# A minibinder for thioredoxin-dependent peroxiredoxin

The target is a thioredoxin-dependent peroxiredoxin, an enzyme that reduces peroxides. The binding site consists mostly of loops, where exposed hydrophobic side chains lie among polar and charged groups.

Target sequence: MAVDSWRLVTKGSVPPNFTLKDQNGRPVSLNKFKGKPVVVYFYPADETPGCTKQACAFRDSYEKFKKAGAEVLGISGDDTASHKAFAQKYRLPFTLLSDEGNRVRKEWGVPGDLFGTLPGRQTYVLDKNGVVQYIYNNQFQPEKHIGETLKILQGL

Starting binder, 72 residues: DPPISEDRMRREVEQALEFAREQGGDGDPEPMVDHYSQYIPRIKDEEARRRAERRLRLMIRLVEREMRRRRQ

The binder's three helices face target loops that carry Pro44 to Pro49, Asp113 to Leu118, and Gln139 to Gln141. All structures and binding effects here are computed, not measured. Each variant makes one change to the parent sequence, meaning the best design up to that point.

## Tyr36His

The binder bearing Tyr36His is predicted to underperform the parent sequence. On helix 2, Tyr36 rests against target Leu114, Leu118 and Phe140. Histidine keeps Leu114 and Phe140 and hydrogen bonds to target Asp113, but no longer reaches Leu118. The new bond apparently cannot make up for a smaller, more polar ring, and tyrosine stays.

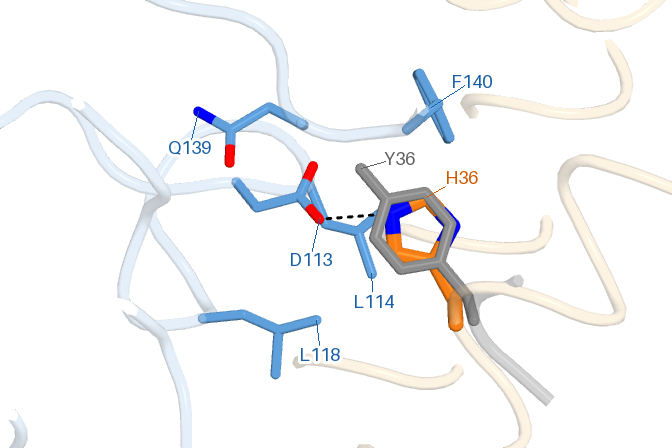
Tyr36His near target Asp113, Leu114, Leu118 and Phe140, with the old side chain gray, the new one orange and target residues blue. Here and below, any dashes link polar atoms that lie close in one sampled model; the description keeps to bonds found in a majority of the models.

## Glu12Arg

For Glu12Arg, the computed effect on binding is strongly unfavorable. Glu12, on helix 1, hydrogen bonds to the backbone of target Leu114 and Phe115, despite the like charge of nearby Asp113. Arginine forms a salt bridge with Asp113 but gives up those bonds, and helix 3 loses some packing against Leu114 and Phe115. Holding the loop's backbone seems to matter more than pairing charges. The change is dropped.

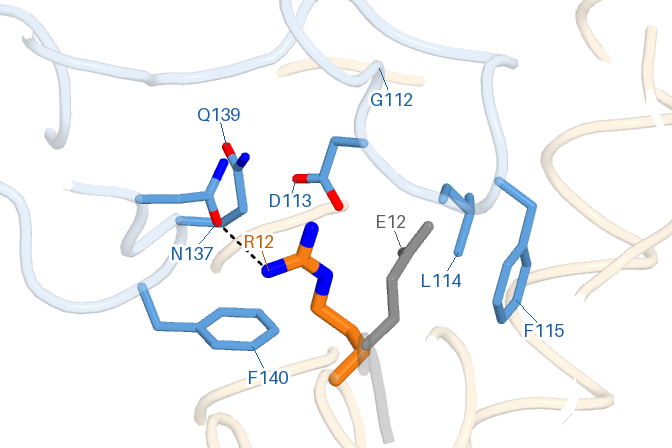
Glu12Arg with target Asp113, Leu114, Phe115, Gln139 and Phe140.

## Arg8Met

Arg8Met yields a binder expected to grip the target more firmly than the parent sequence does. Both side chains lie against target Phe115 from helix 1, so the contacts alone do not explain the gain. Removing a bulky, positively charged group beside the ring may help. Met8 is carried forward.

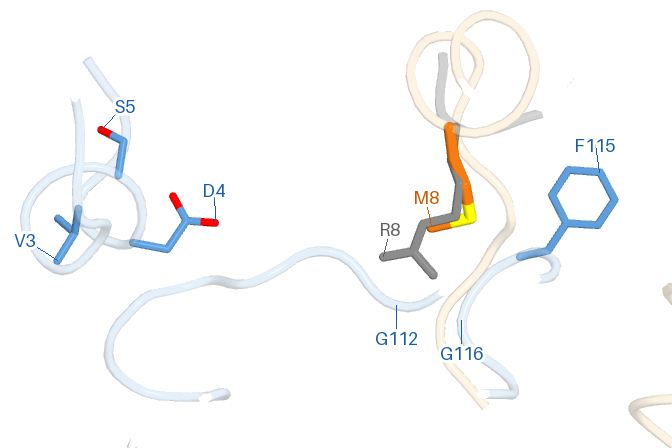
Arg8Met with target Gly112, Phe115 and Gly116.

## Met9Gln

With Met9Gln, modelled association with the target is on par with the parent sequence. Met9 of helix 1 sits against target Phe115, whereas glutamine only grazes it. Other binder residues also surround that ring, which may make this contact dispensable. Met9 is retained.

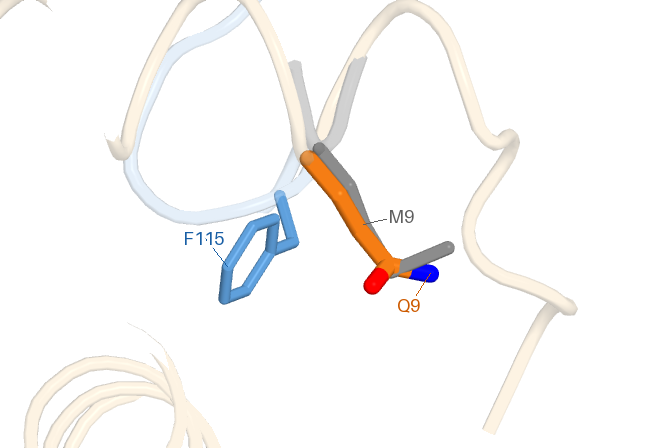
Met9Gln beside target Phe115.

## Glu22Lys

The Glu22Lys variant is predicted to bind about as strongly as the parent sequence. Glu22, on helix 1, hydrogen bonds to target Gln141 and forms a salt bridge with Lys144. Lysine still bonds to Gln141 and pairs with target Glu143 instead. Either charge finds a partner, which probably explains the tolerance. The parent keeps Glu22.

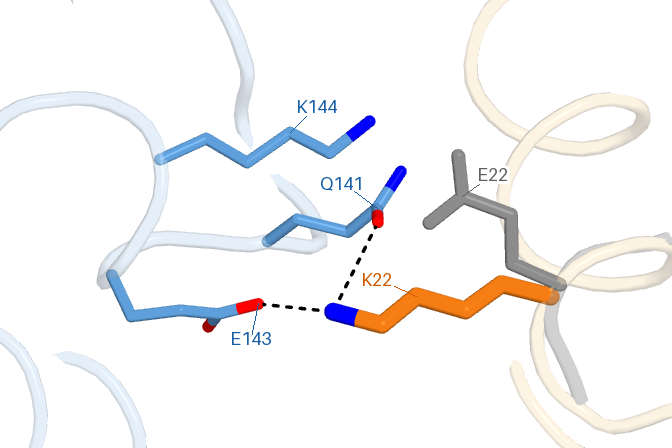
Glu22Lys with target Gln141, Glu143 and Lys144.

## His35Ile

Per the model, His35Ile probably lowers affinity by a large margin. His35 on helix 2 leans on target Phe140, while isoleucine merely brushes Gln139. Binder Tyr39 also loses target Thr48, and binder Arg51 and Arg55 lose Thr117. A branched side chain seems a poor substitute for the flat ring, with effects that spread across the interface. His35 stays.

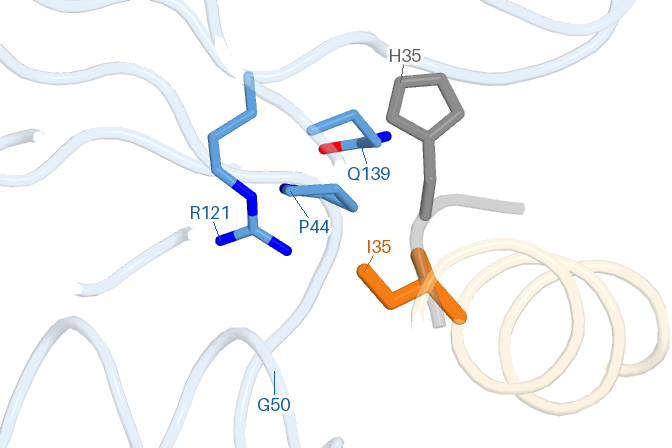
His35Ile, with the old binder overlaid on the new pose, near target Pro44, Gly50, Arg121 and Gln139.

## Tyr39Asp

The binder bearing Tyr39Asp is predicted to perform like the parent sequence. From helix 2, Tyr39 touches target Pro44 and Thr48 and hydrogen bonds to Arg121. Aspartate has only a glancing contact with Thr48, suggesting that the tyrosine's interactions add little overall. The change is not adopted.

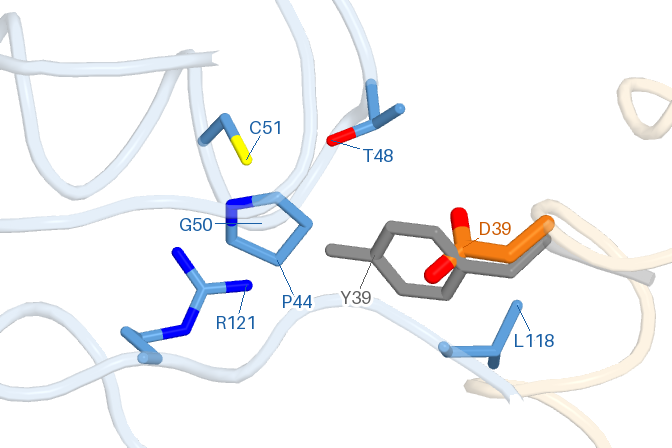
Tyr39Asp with target Pro44, Thr48 and Arg121.

## Arg42Lys

The computed effect of Arg42Lys on binding is neutral. Arg42 on helix 2 lies against target Thr48. Lysine preserves the charge but only skims target Glu47, Thr48 and Pro49, so close packing here appears unnecessary. The parent sequence is unchanged.

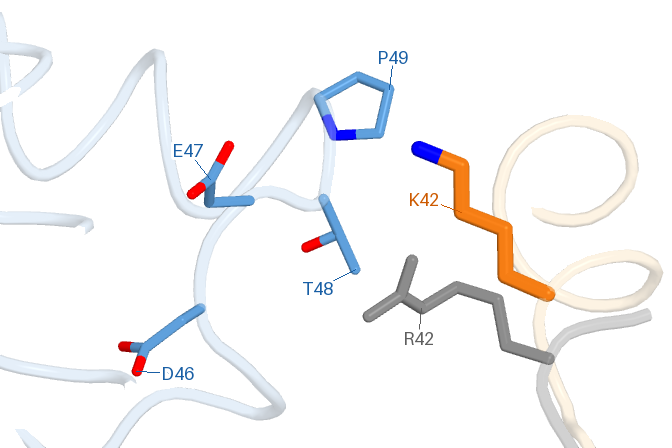
Arg42Lys with target Glu47, Thr48 and Pro49.

## Phe19Ser

Phe19Ser yields a binder expected to hold the target far less firmly than the parent sequence does. Phe19 on helix 1 nestles against target Phe140 and Gln141, while serine makes no lasting contact. The binder shifts, and although new contacts form elsewhere, its Glu12 loses hold of target Asp113 and Leu114. The large ring likely both covers Phe140 and helps position the helix. Phe19 is retained.

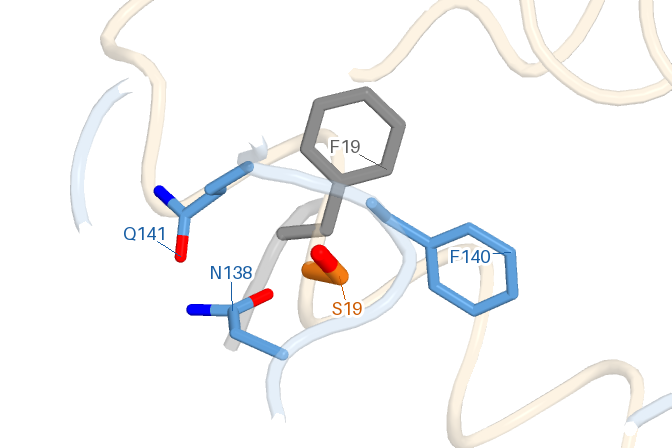
Phe19Ser with target Asn138, Phe140 and Gln141.

## Arg55Thr

For the binder carrying Arg55Thr, predicted association roughly matches that of the parent sequence. Arg55 on helix 3 contacts target Leu114, Phe115 and Thr117 and hydrogen bonds to the Phe115 backbone. Threonine loses the bond but touches the same residues, which seems sufficient. The parent keeps Arg55.

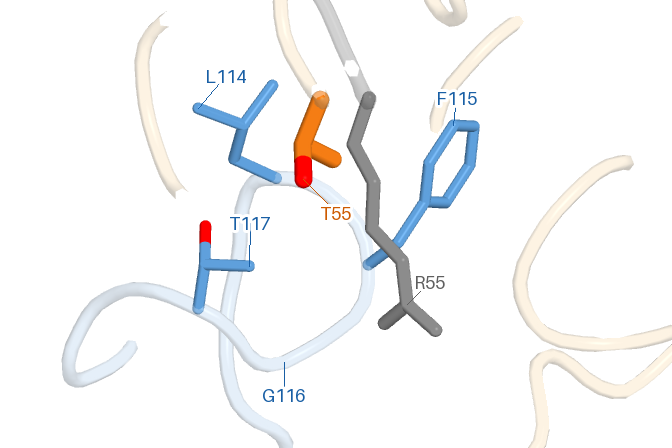
Arg55Thr with target Leu114, Phe115 and Thr117.

## Tyr36Asp

The Tyr36Asp variant is predicted to be a much weaker binder than the parent sequence. In this parent, Tyr36 fits against target Leu114, Leu118 and Phe140 and hydrogen bonds to Gln139. The variant cannot be placed reliably on the target, so its contacts are unknown. A short, charged side chain plausibly leaves this hydrophobic space unfilled and is costly to bury. The change is discarded.

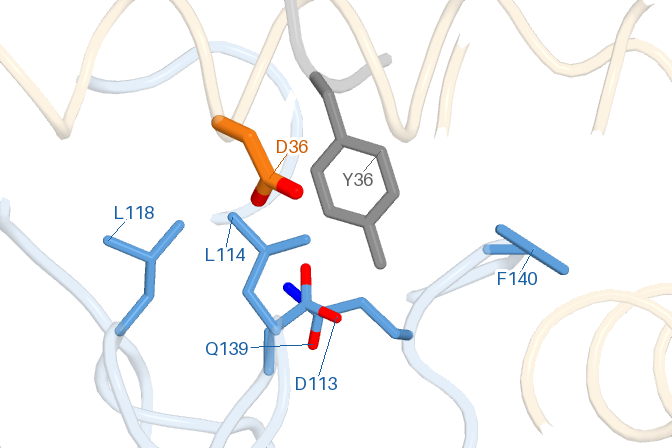
Tyr36Asp with target Leu114, Leu118, Gln139 and Phe140.

## Tyr39Ser

Per the model, Tyr39Ser probably leaves affinity about where it is. Serine gives up the tyrosine's contacts with target Pro44, Thr48 and Arg121 and finds no stable replacement. Elsewhere, binder Ile40 gains target Leu114 and binder Met9 loses Phe115. As with aspartate, the result suggests that position 39 needs no ring. The parent sequence stands.

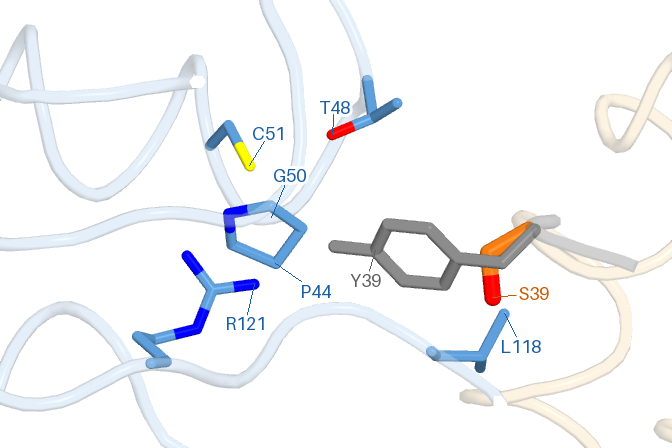
Tyr39Ser with target Pro44, Thr48 and Arg121.

## Glu18Asp

The binder bearing Glu18Asp performs much like the parent sequence in the prediction. Glu18 on helix 1 forms a salt bridge with target Lys144. The shorter aspartate loses it and only just reaches target Gln141. Surface salt bridges often contribute little because water competes for both partners, which may apply here. Glu18 stays.

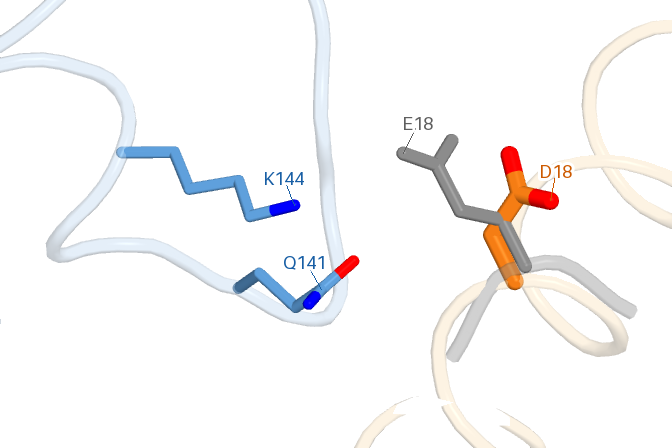
Glu18Asp with target Gln141 and Lys144.

## Glu12Asp

For Glu12Asp, the computed effect on binding is strongly favorable. Glu12 lies along target Asp113, Leu114 and Phe115, hydrogen bonding to the backbone of the latter two and to Gln139. Aspartate retains only the packing and backbone bond with Phe115, and sits near the like charge of Asp113. Elsewhere, binder His35 gains a hydrogen bond to Asp113 and binder Gln38 gains one to the target Gly50 backbone, while binder Arg51 loses Thr117.

The shorter acid may let helix 2 settle better while preserving a backbone hold that arginine lacks. Asp12 joins Met8 in the parent sequence.

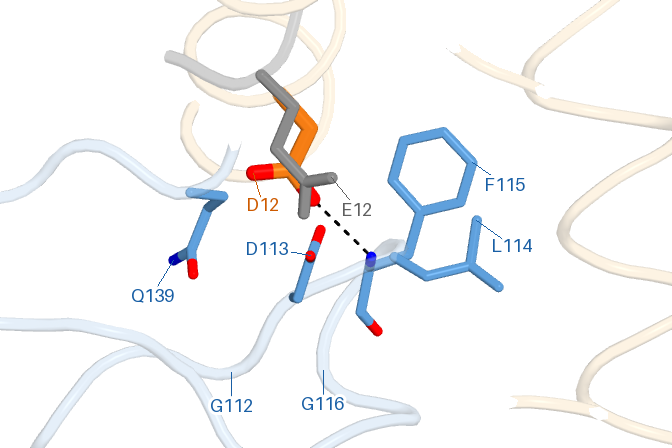
Glu12Asp with target Asp113, Leu114, Phe115 and Gln139.

## Tyr36Met

Tyr36Met yields a binder with a far weaker predicted grip than the parent sequence. Tyr36 now hydrogen bonds to target Asp113 and presses against it, along with Leu114, Leu118 and Phe140. Methionine keeps only Leu114 and Phe140, and binder His35 trades its Asp113 bond for one to the target Gln139 backbone. Together with histidine and aspartate, this suggests that the position needs tyrosine's large ring and its reach to Leu118. Tyr36 is retained.

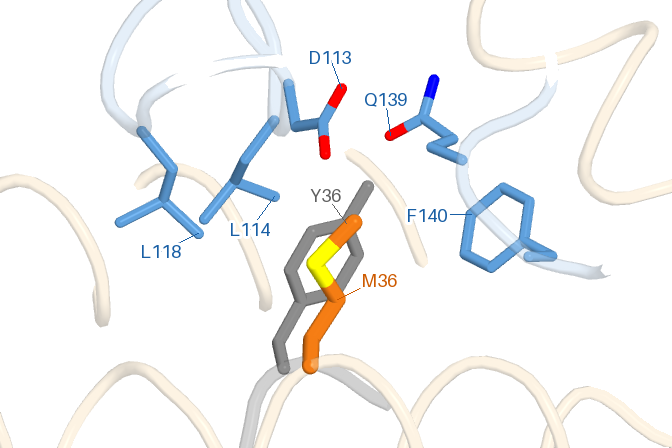
Tyr36Met with target Asp113, Leu114, Leu118 and Phe140.

## Met8Glu

With Met8Glu, modelled association is level with the parent sequence. Met8 rests on target Phe115, whereas glutamate makes only faint contact with Phe115 and Gly116. Binder Gln38 and Tyr39 lose their hydrogen bonds to target Gly50 and Arg121, respectively. The earlier gain at position 8 may therefore owe more to removing arginine than to methionine's packing, although the two comparisons differ at position 12. Met8 stays.

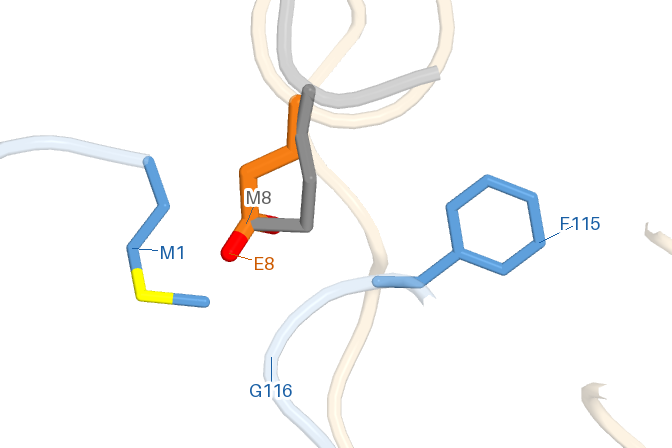
Met8Glu with target Phe115 and Gly116.

## The resulting design: Arg8Met+Glu12Asp

The best design overall carries Arg8Met+Glu12Asp. It is predicted to bind far better than the starting binder, and its interface is modelled with confidence.

Final sequence: DPPISEDMMRRDVEQALEFAREQGGDGDPEPMVDHYSQYIPRIKDEEARRRAERRLRLMIRLVEREMRRRRQ

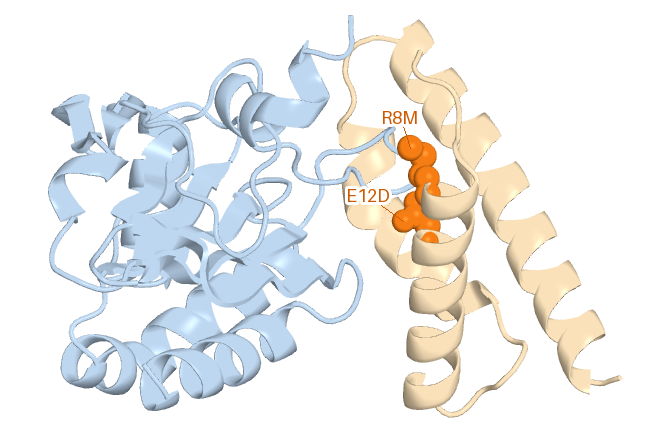
The whole final complex, with the target pale blue, the binder pale orange and the side chains changed by Arg8Met+Glu12Asp as orange spheres.

## What this target wants from a binder

The predictions favor aromatic side chains around target Phe140: phenylalanine at binder position 19, histidine at 35 and tyrosine at 36, the last also reaching target Leu114 and Leu118. At position 12 they favor a short acid that hydrogen bonds to the target Phe115 backbone. At position 8, methionine is preferred to arginine, and glutamate does about as well as methionine.

Binder positions 9, 18, 22, 39, 42 and 55 tolerate the individual changes tried, so their contacts appear less decisive. The predictions argue against arginine at 8 or 12, even where it offers a salt bridge to target Asp113, against a smaller ring at 36, and against giving up the rings at 19, 35 or 36.